# Designing a minibinder against a Eubacteriales antitermination regulator

Target sequence: MPNVIVAFSKQENGKNIRNILVKNGFHVVAVCTSGAQILAAAGELDRGIVVGGGKFQDMVYGEVCRLLPEEFSMLVVAQAAMFGDDTPENAMLLPMPLRVHELVSTLEMMIQTQERRHRRRRRMPKARSREELELIDRAKEMLMDRNHMTEDEAHRYIQKCSMSNGSSLVETAEMIISLIA

Starting binder: MSSSSSSDKRRASRRARRFYRIYRRLEERVEEIEQNPSLYSPETIEIYREILEEARRLFRERWEEFQ

Here is the predicted structure of the unmutated complex.
Amino acid sequence: MPNVIVAFSKQENGKNIRNILVKNGFHVVAVCTSGAQILAAAGELDRGIVVGGGKFQDMVYGEVCRLLPEEFSMLVVAQAAMFGDDTPENAMLLPMPLRVHELVSTLEMMIQTQERRHRRRRRMPKARSREELELIDRAKEMLMDRNHMTEDEAHRYIQKCSMSNGSSLVETAEMIISLIA
Amino acid sequence: MSSSSSSDKRRASRRARRFYRIYRRLEERVEEIEQNPSLYSPETIEIYREILEEARRLFRERWEEFQ
């Protein structure tokens, strides 16, 4: 069941949209009132759609779209005047006044698009750049120095973490460096 | 040292990855904002730094759960 986060600066608007979406069979997992709350909720979920307004106390919709995990998209419901010239790649814009069937049909389309992209997404093996190899080596060195690992142990630890979190070796190395530094 | 199921650890690991990516994007954004101080208020910068620290905390917490 796809995850939907509802997000509006006025909580009553979010509750009203949640009720509409629940009546139409969508799985609403959170009702948020800020960009910070959206990001915290999105980090806990594998993927989903944010249905929300154009402006929050801490950021505007464009910033939310910029900061959302790759697996998330946003359906922005706002006055057309609020929309800029550029639409974020992970957003669909739905101008007010809001019609329920347009909300539902747009959200259904976005969910189907997300599911199609999820099924097609593959991690393609590729040759690592010199910079990427340097990051992996740096992570190994830190594990050897701080955690008293041999090079083989550090290498295997990085591989194990990479497999467990579904990240590349490079990104896993970056996470490890961030934790130790 | 707590023992948890293999699926719980994989879930924690994936959550750590997502919060790490959010944390990195926030770092990059804060750097951009700080390079343009005439365009952004000090209050805006402070708000983003608070969100950044919370994302970093969640990343570390989920990483610990994964271990």

The target is an antitermination regulator from Eubacteriales, and the binder is a 67-residue, two-helix minibinder. The site spans two mostly helical stretches of the target. One, from A36 to E71, mixes hydrophobic residues such as L39 and L67 with acidic ones such as E44, D46 and E63. The other, from Y157 to the C-terminus, includes N165, E171, M175 and L179.

Every structure here, and every gain, loss or tie, is computed rather than measured. Each mutant is built on and compared with the incumbent, the best design so far. Changes always refer to the binder.

## 1. R18I, R25M, R60Y

As long as R18I, R25M and R60Y are included, the binder is predicted to fall far short of the starting design, which stays the incumbent.

Binder R18 and R25, in helix 1, and R60, in helix 2, all hydrogen-bond to the target's backbone, and R18 also pairs with target D46. The replacements remove the charged, hydrogen-bonding tips, and the mutant has no reliable modelled pose. No single change can be blamed.

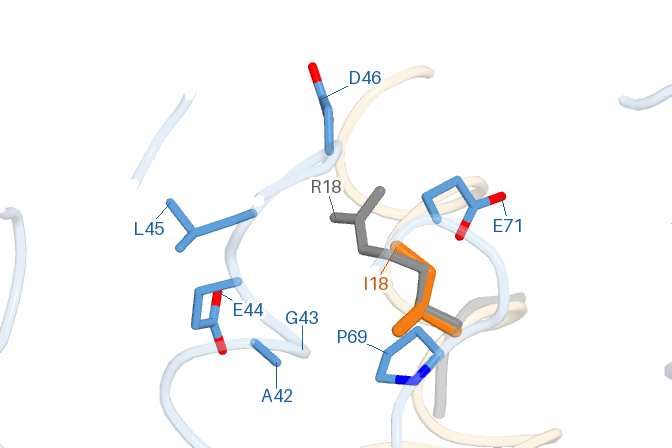
R18I near target G43, L45 and D46, with the old side chain gray, the new one orange and target residues blue. Here and below, any dashes link polar atoms that lie close in one sampled model; the text follows the consensus of the predictions, so the two can differ.

## 2. R25K

Introducing R25K increases predicted affinity, and this mutant becomes the incumbent.

Like arginine, lysine lies against target L67 and hydrogen-bonds to the L68 backbone. Elsewhere, binder R17 picks up target M175, while binder Y20 and R29 lose some packing. These contacts don't clearly explain the gain.

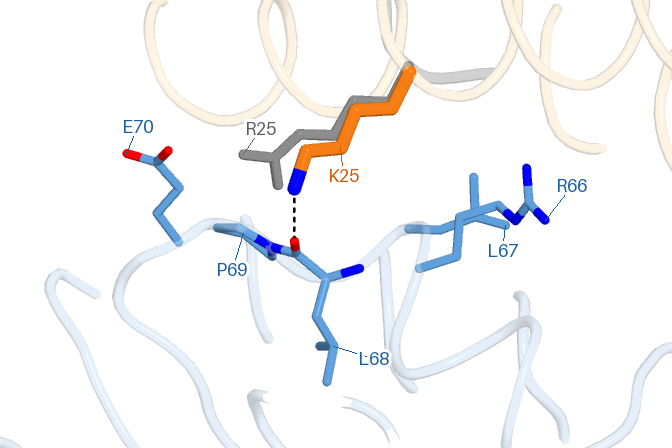
R25K beside target L67, L68 and P69.

## 3. L26E

L26E has a clear predicted consequence for complex formation: a large loss. It is discarded.

Binder L26, in helix 1, rests against target L67, and with glutamate there no dependable pose emerges. The likely reason is the cost of stripping water from a carboxylate to press it against a hydrophobic surface.

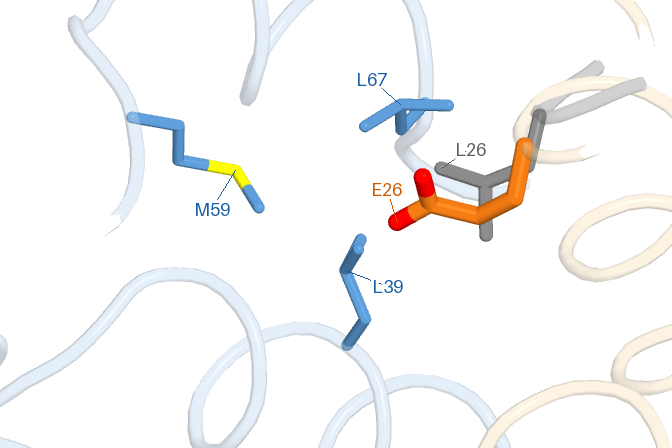
L26E with target L39, M59 and L67.

## 4. F19Y, R29L, R60K

With F19Y, R29L and R60K, the binder is expected to underperform the incumbent, so none is kept.

In helix 1, Y19 trades packing on target A40 for hydrogen bonds to the A40 backbone and E44. L29 touches target R66 and L67 but gives up arginine's salt bridge to E63. K60 still lies against target L179. The lost salt bridge is a plausible cost, though it isn't isolated here.

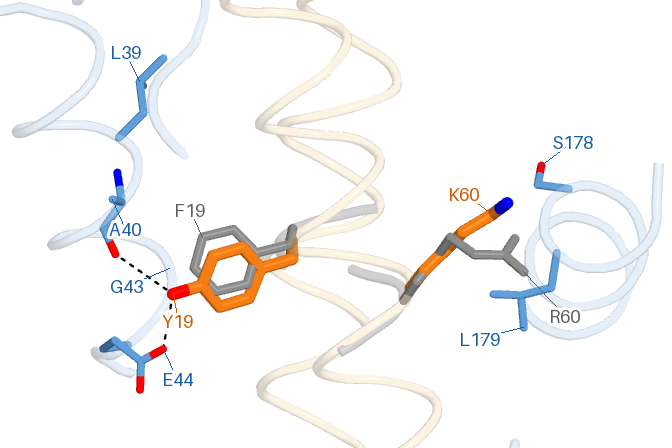
F19Y and R60K with target A40, G43, E44 and L179.

## 5. K25R, L26F, Y48F

Introducing K25R, L26F and Y48F sharply decreases predicted affinity, and the incumbent stands.

No pose can be trusted. Arginine at 25 allows one in the starting design, so suspicion falls on the other changes. F26 may be too bulky beside target L67, and F48, in helix 2, lacks the hydroxyl that bonds to target E63.

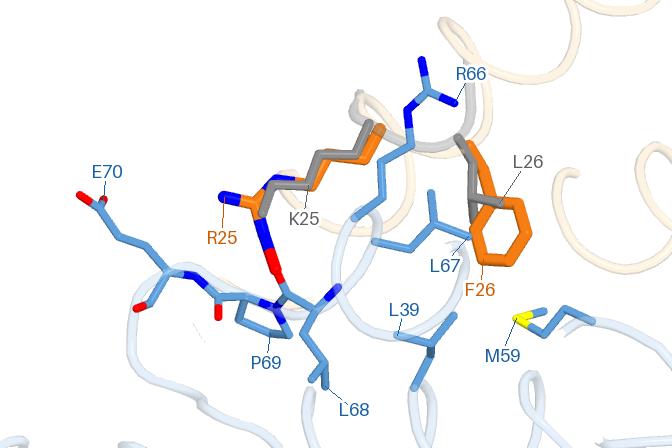
K25R and L26F near target L67, L68 and P69.

## 6. R14V, R21N, E32R

For R14V, R21N and E32R together, the computed result is a large loss, and all are dropped.

Each removes ion pairing from helix 1. V14 still touches target N165 but cannot pair with D46. N21 loses target E71 and E171. R32 puts a positive charge where glutamate pairs with target R66, and makes no lasting contact. Binder R18 also loses its bridge to D46. Charge matching probably matters, although the individual costs are unknown.

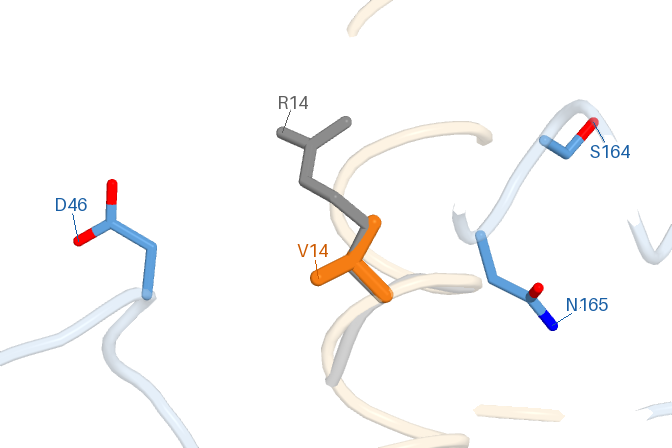
R14V with target D46, S164 and N165.

## 7. Y20F, R62K, W63F

A binder carrying Y20F, R62K and W63F is predicted to trail the incumbent, which stays in place.

F20, in helix 1, still lies on target E174 and M175. In helix 2, K62 preserves the salt bridge to target E44, while F63 keeps L179 but loses tryptophan's contacts with C161, M175 and I176. That thinner packing could contribute, as could weakened contacts elsewhere with target A36, A40 and E44.

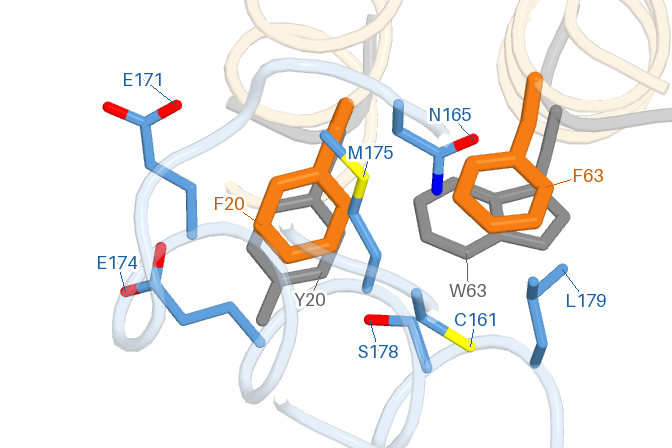
W63F and Y20F with target C161, E174, M175 and L179.

## 8. R18Y, K25R, R62Q

Introducing R18Y, K25R and R62Q greatly lowers predicted affinity, so they go no further.

The model finds no convincing pose. Binder R18 donates hydrogen bonds to the backbone of target G43, E44 and L45 and pairs with D46, a network tyrosine cannot reproduce. Q62 also lacks the charge to pair with target E44. As with mutant 1, replacing R18 is a suspect, but other changes accompany it.

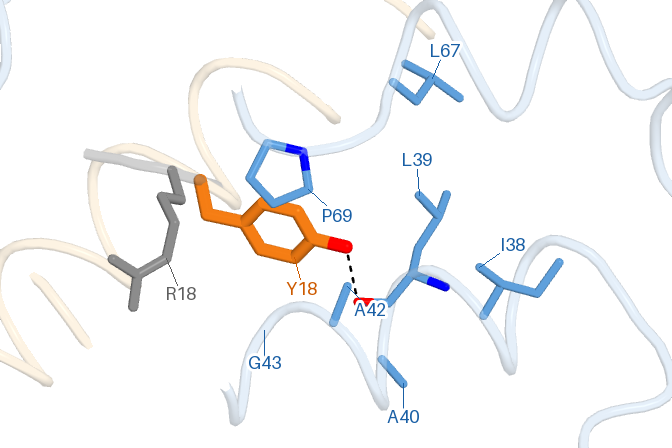
R18Y near target A42, G43 and P69.

## 9. I22G

The predicted effect of I22G on complex formation is a large loss, and isoleucine stays.

Binder I22, in helix 1, sits against target L39 and P69. Glycine has no side chain to fill that space and holds no contact. It also favors helices poorly, so both packing and helix stability may suffer.

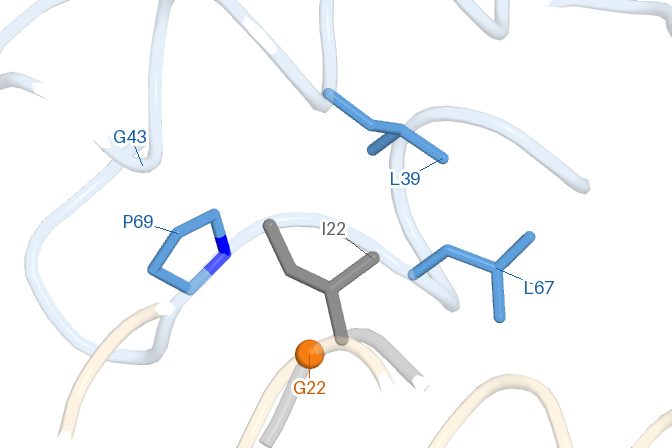
I22G with target L39, G43, L67 and P69.

## 10. R29Q

As long as R29Q is present, the binder is expected to lag far behind the incumbent, so it is set aside.

Binder R29 pairs with target E63 and lies along R66, despite their like charges. Glutamine only grazes either. This single change suggests that arginine's reach and charge outweigh the nearby repulsion, which also fits mutant 4.

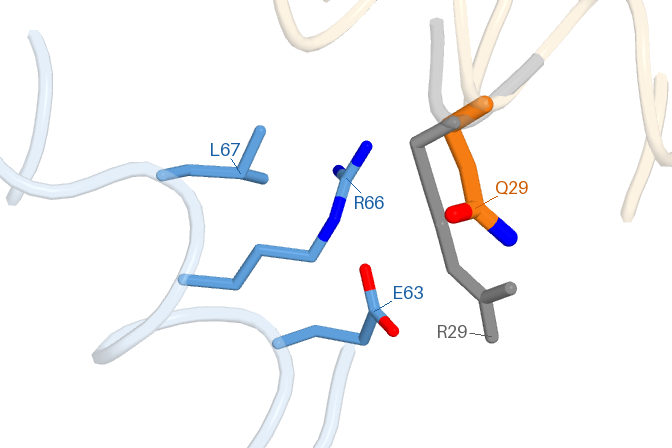
R29Q with target E63, R66 and L67.

## 11. S13N, R29E, W63I

Introducing S13N, R29E and W63I cuts predicted affinity steeply, and the incumbent is retained.

No credible pose remains. E29 would put a negative charge by target E63, and I63 would cover less of the C161, M175, I176 and L179 patch than tryptophan. N13, in helix 1, might crowd target S164 and N165. The charge reversal fits the other results at 29, but any of these could contribute.

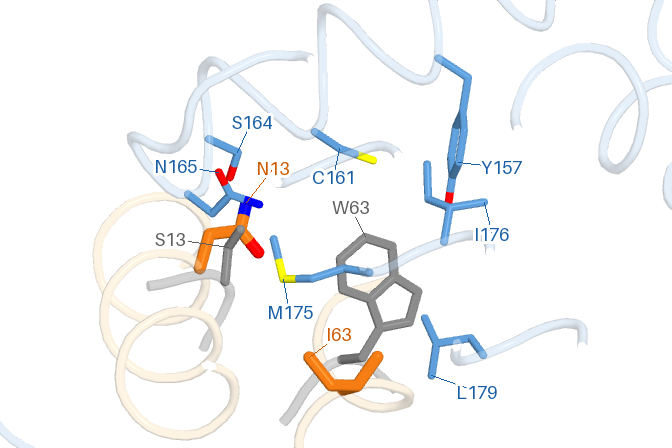
W63I and S13N, overlaid on the earlier design's pose, with target C161, S164, N165, M175 and L179.

## 12. A55M

For A55M, the computed result is a gain in binding, and it joins R25K in the new incumbent.

Alanine at this helix 2 position makes no lasting contact, whereas methionine reaches target L39 and A40. Its flexible, nonpolar side chain probably fills unused space against that hydrophobic patch. Elsewhere, binder Y20 regains target E171 and binder R17 loses M175.

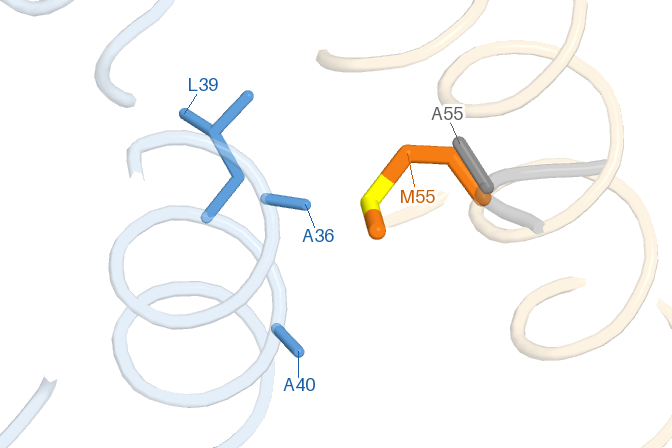
A55M with target A36, L39 and A40.

## 13. S13A, R17M, F59A

With S13A, R17M and F59A, the binder is predicted to outbind the incumbent, and all are carried forward.

A13 gives up a hydrogen bond to the backbone of target N165 but nestles against S164 and N165. M17, a turn along helix 1, trades backbone hydrogen bonds for packing on target N165, S167, E171 and M175. A59, in helix 2, keeps target L179 and releases M175. Methionine may be taking over the surface that phenylalanine vacates, but the credit belongs to the set.

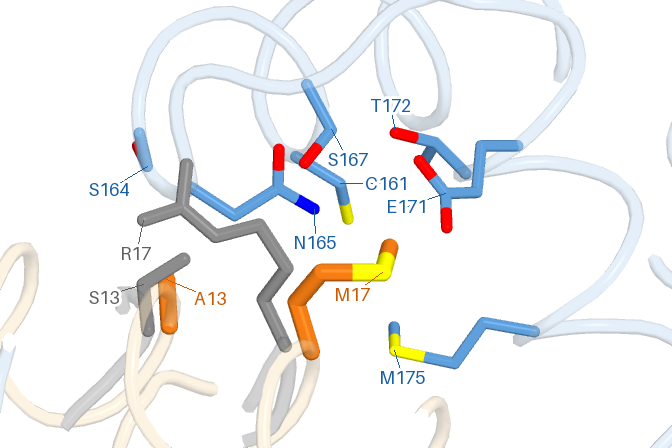
R17M and S13A with target S164, N165, S167, E171 and M175.

## 14. R15L, R21K, L26E

Introducing R15L, R21K and L26E strongly decreases predicted affinity, and none is adopted.

The pose becomes unreliable, as with L26E alone, so that change could account for the result. Leucine at 15, in helix 1, also cannot keep arginine's salt bridge and backbone hydrogen bond to target E44. Lysine at 21 retains the charge to pair with target E171, but its effect can't be read here.

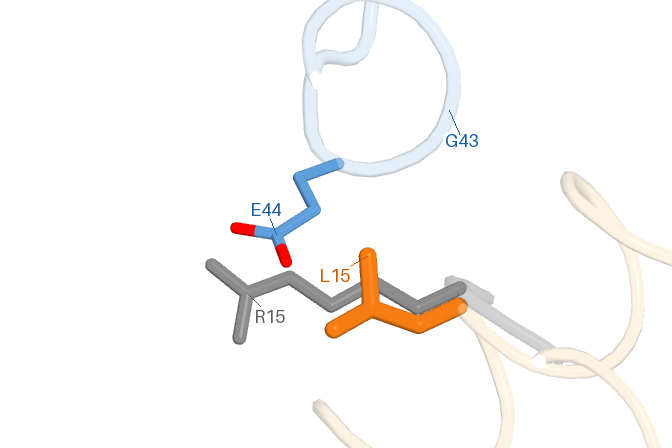
R15L beside target G43 and E44.

## 15. R15K, Y20F, W63F

R15K, Y20F and W63F together make essentially no predicted difference to complex formation, so the incumbent remains.

K15 keeps the salt bridge to target E44 without the backbone hydrogen bond. F20 matches tyrosine's packing, and F63 still covers target Y157 and L179. Preserving charge and aromatic character appears sufficient in this combination.

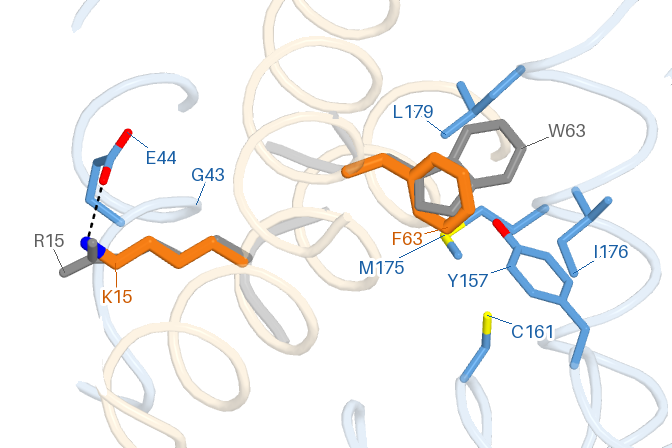
W63F and R15K with target E44, Y157, C161, M175 and L179.

## 16. W63F

With W63F alone, the binder is expected to track the incumbent closely, and tryptophan stays.

Phenylalanine loses the hydrogen bond to target Y157 and swaps I176 and I180 for C161 and M175, while still touching Y157 and L179. The new packing seems to compensate. In mutant 7, where binder F59 is still present, F63 reaches only L179, so this tolerance may depend on its neighbors.

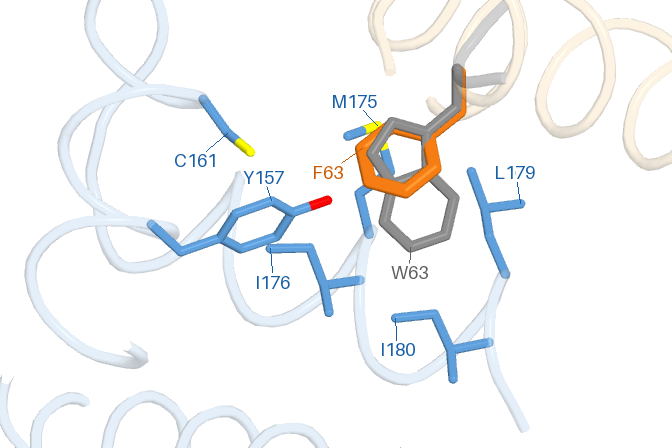
W63F with target Y157, C161, M175, I176, L179 and I180.

## 17. Y20F

Introducing Y20F leaves predicted affinity about unchanged, and it is not taken up.

Both rings lie on target E174, M175 and S178, so the hydroxyl appears dispensable. With Y20F and W63F each neutral here, R62K becomes a suspect in mutant 7, though the different background leaves that open.

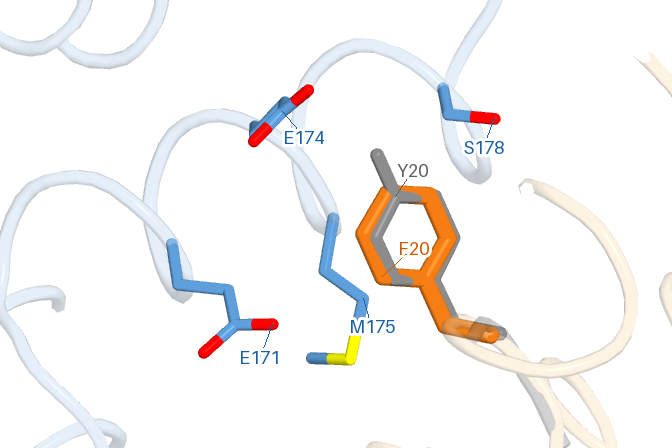
Y20F with target E174, M175 and S178.

## What this target wants from a binder

The best design is mutant 13, which carries S13A, R17M, R25K, A55M and F59A. It has a confidently modelled interface and is predicted to bind far better than the starting design.

Final binder: MSSSSSSDKRRAARRAMRFYRIYRKLEERVEEIEQNPSLYSPETIEIYREILEEMRRLARERWEEFQ

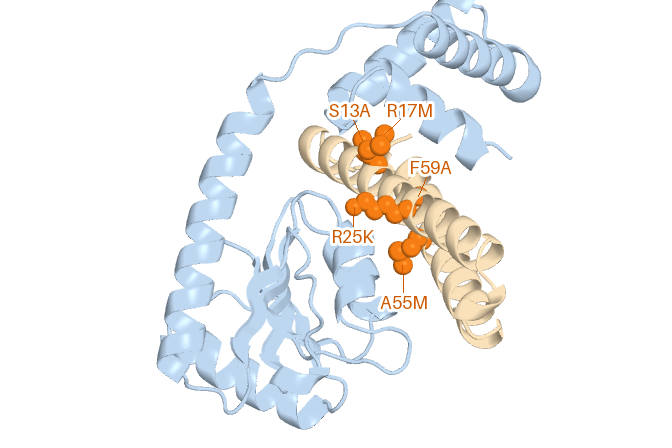
The final complex, with the target pale blue, the binder pale orange and side chains that differ from the start as orange spheres.

The predictions favor nonpolar side chains against the target's L39, A40, L67 and P69, supplied by binder I22, L26 and M55. They also favor arginine at binder 29, facing target E63, and lysine over arginine at 25, beside the target's L68 backbone. Single changes support each of these choices.

Against the target's C-terminal stretch, they favor binder A13, M17 and A59 as a set, with aromatic rings at 20 and 63. In the final design, phenylalanine serves about equally well at either.

Evidence from combined changes supports keeping binder R18 at the target's G43 to D46 segment, positive charges at 15 and 62 for target E44, R21 for target E171, and E32 for target R66. The predictions argue most directly against putting an acid at binder 26, removing the side chain at 22, or neutralizing the charge at 29.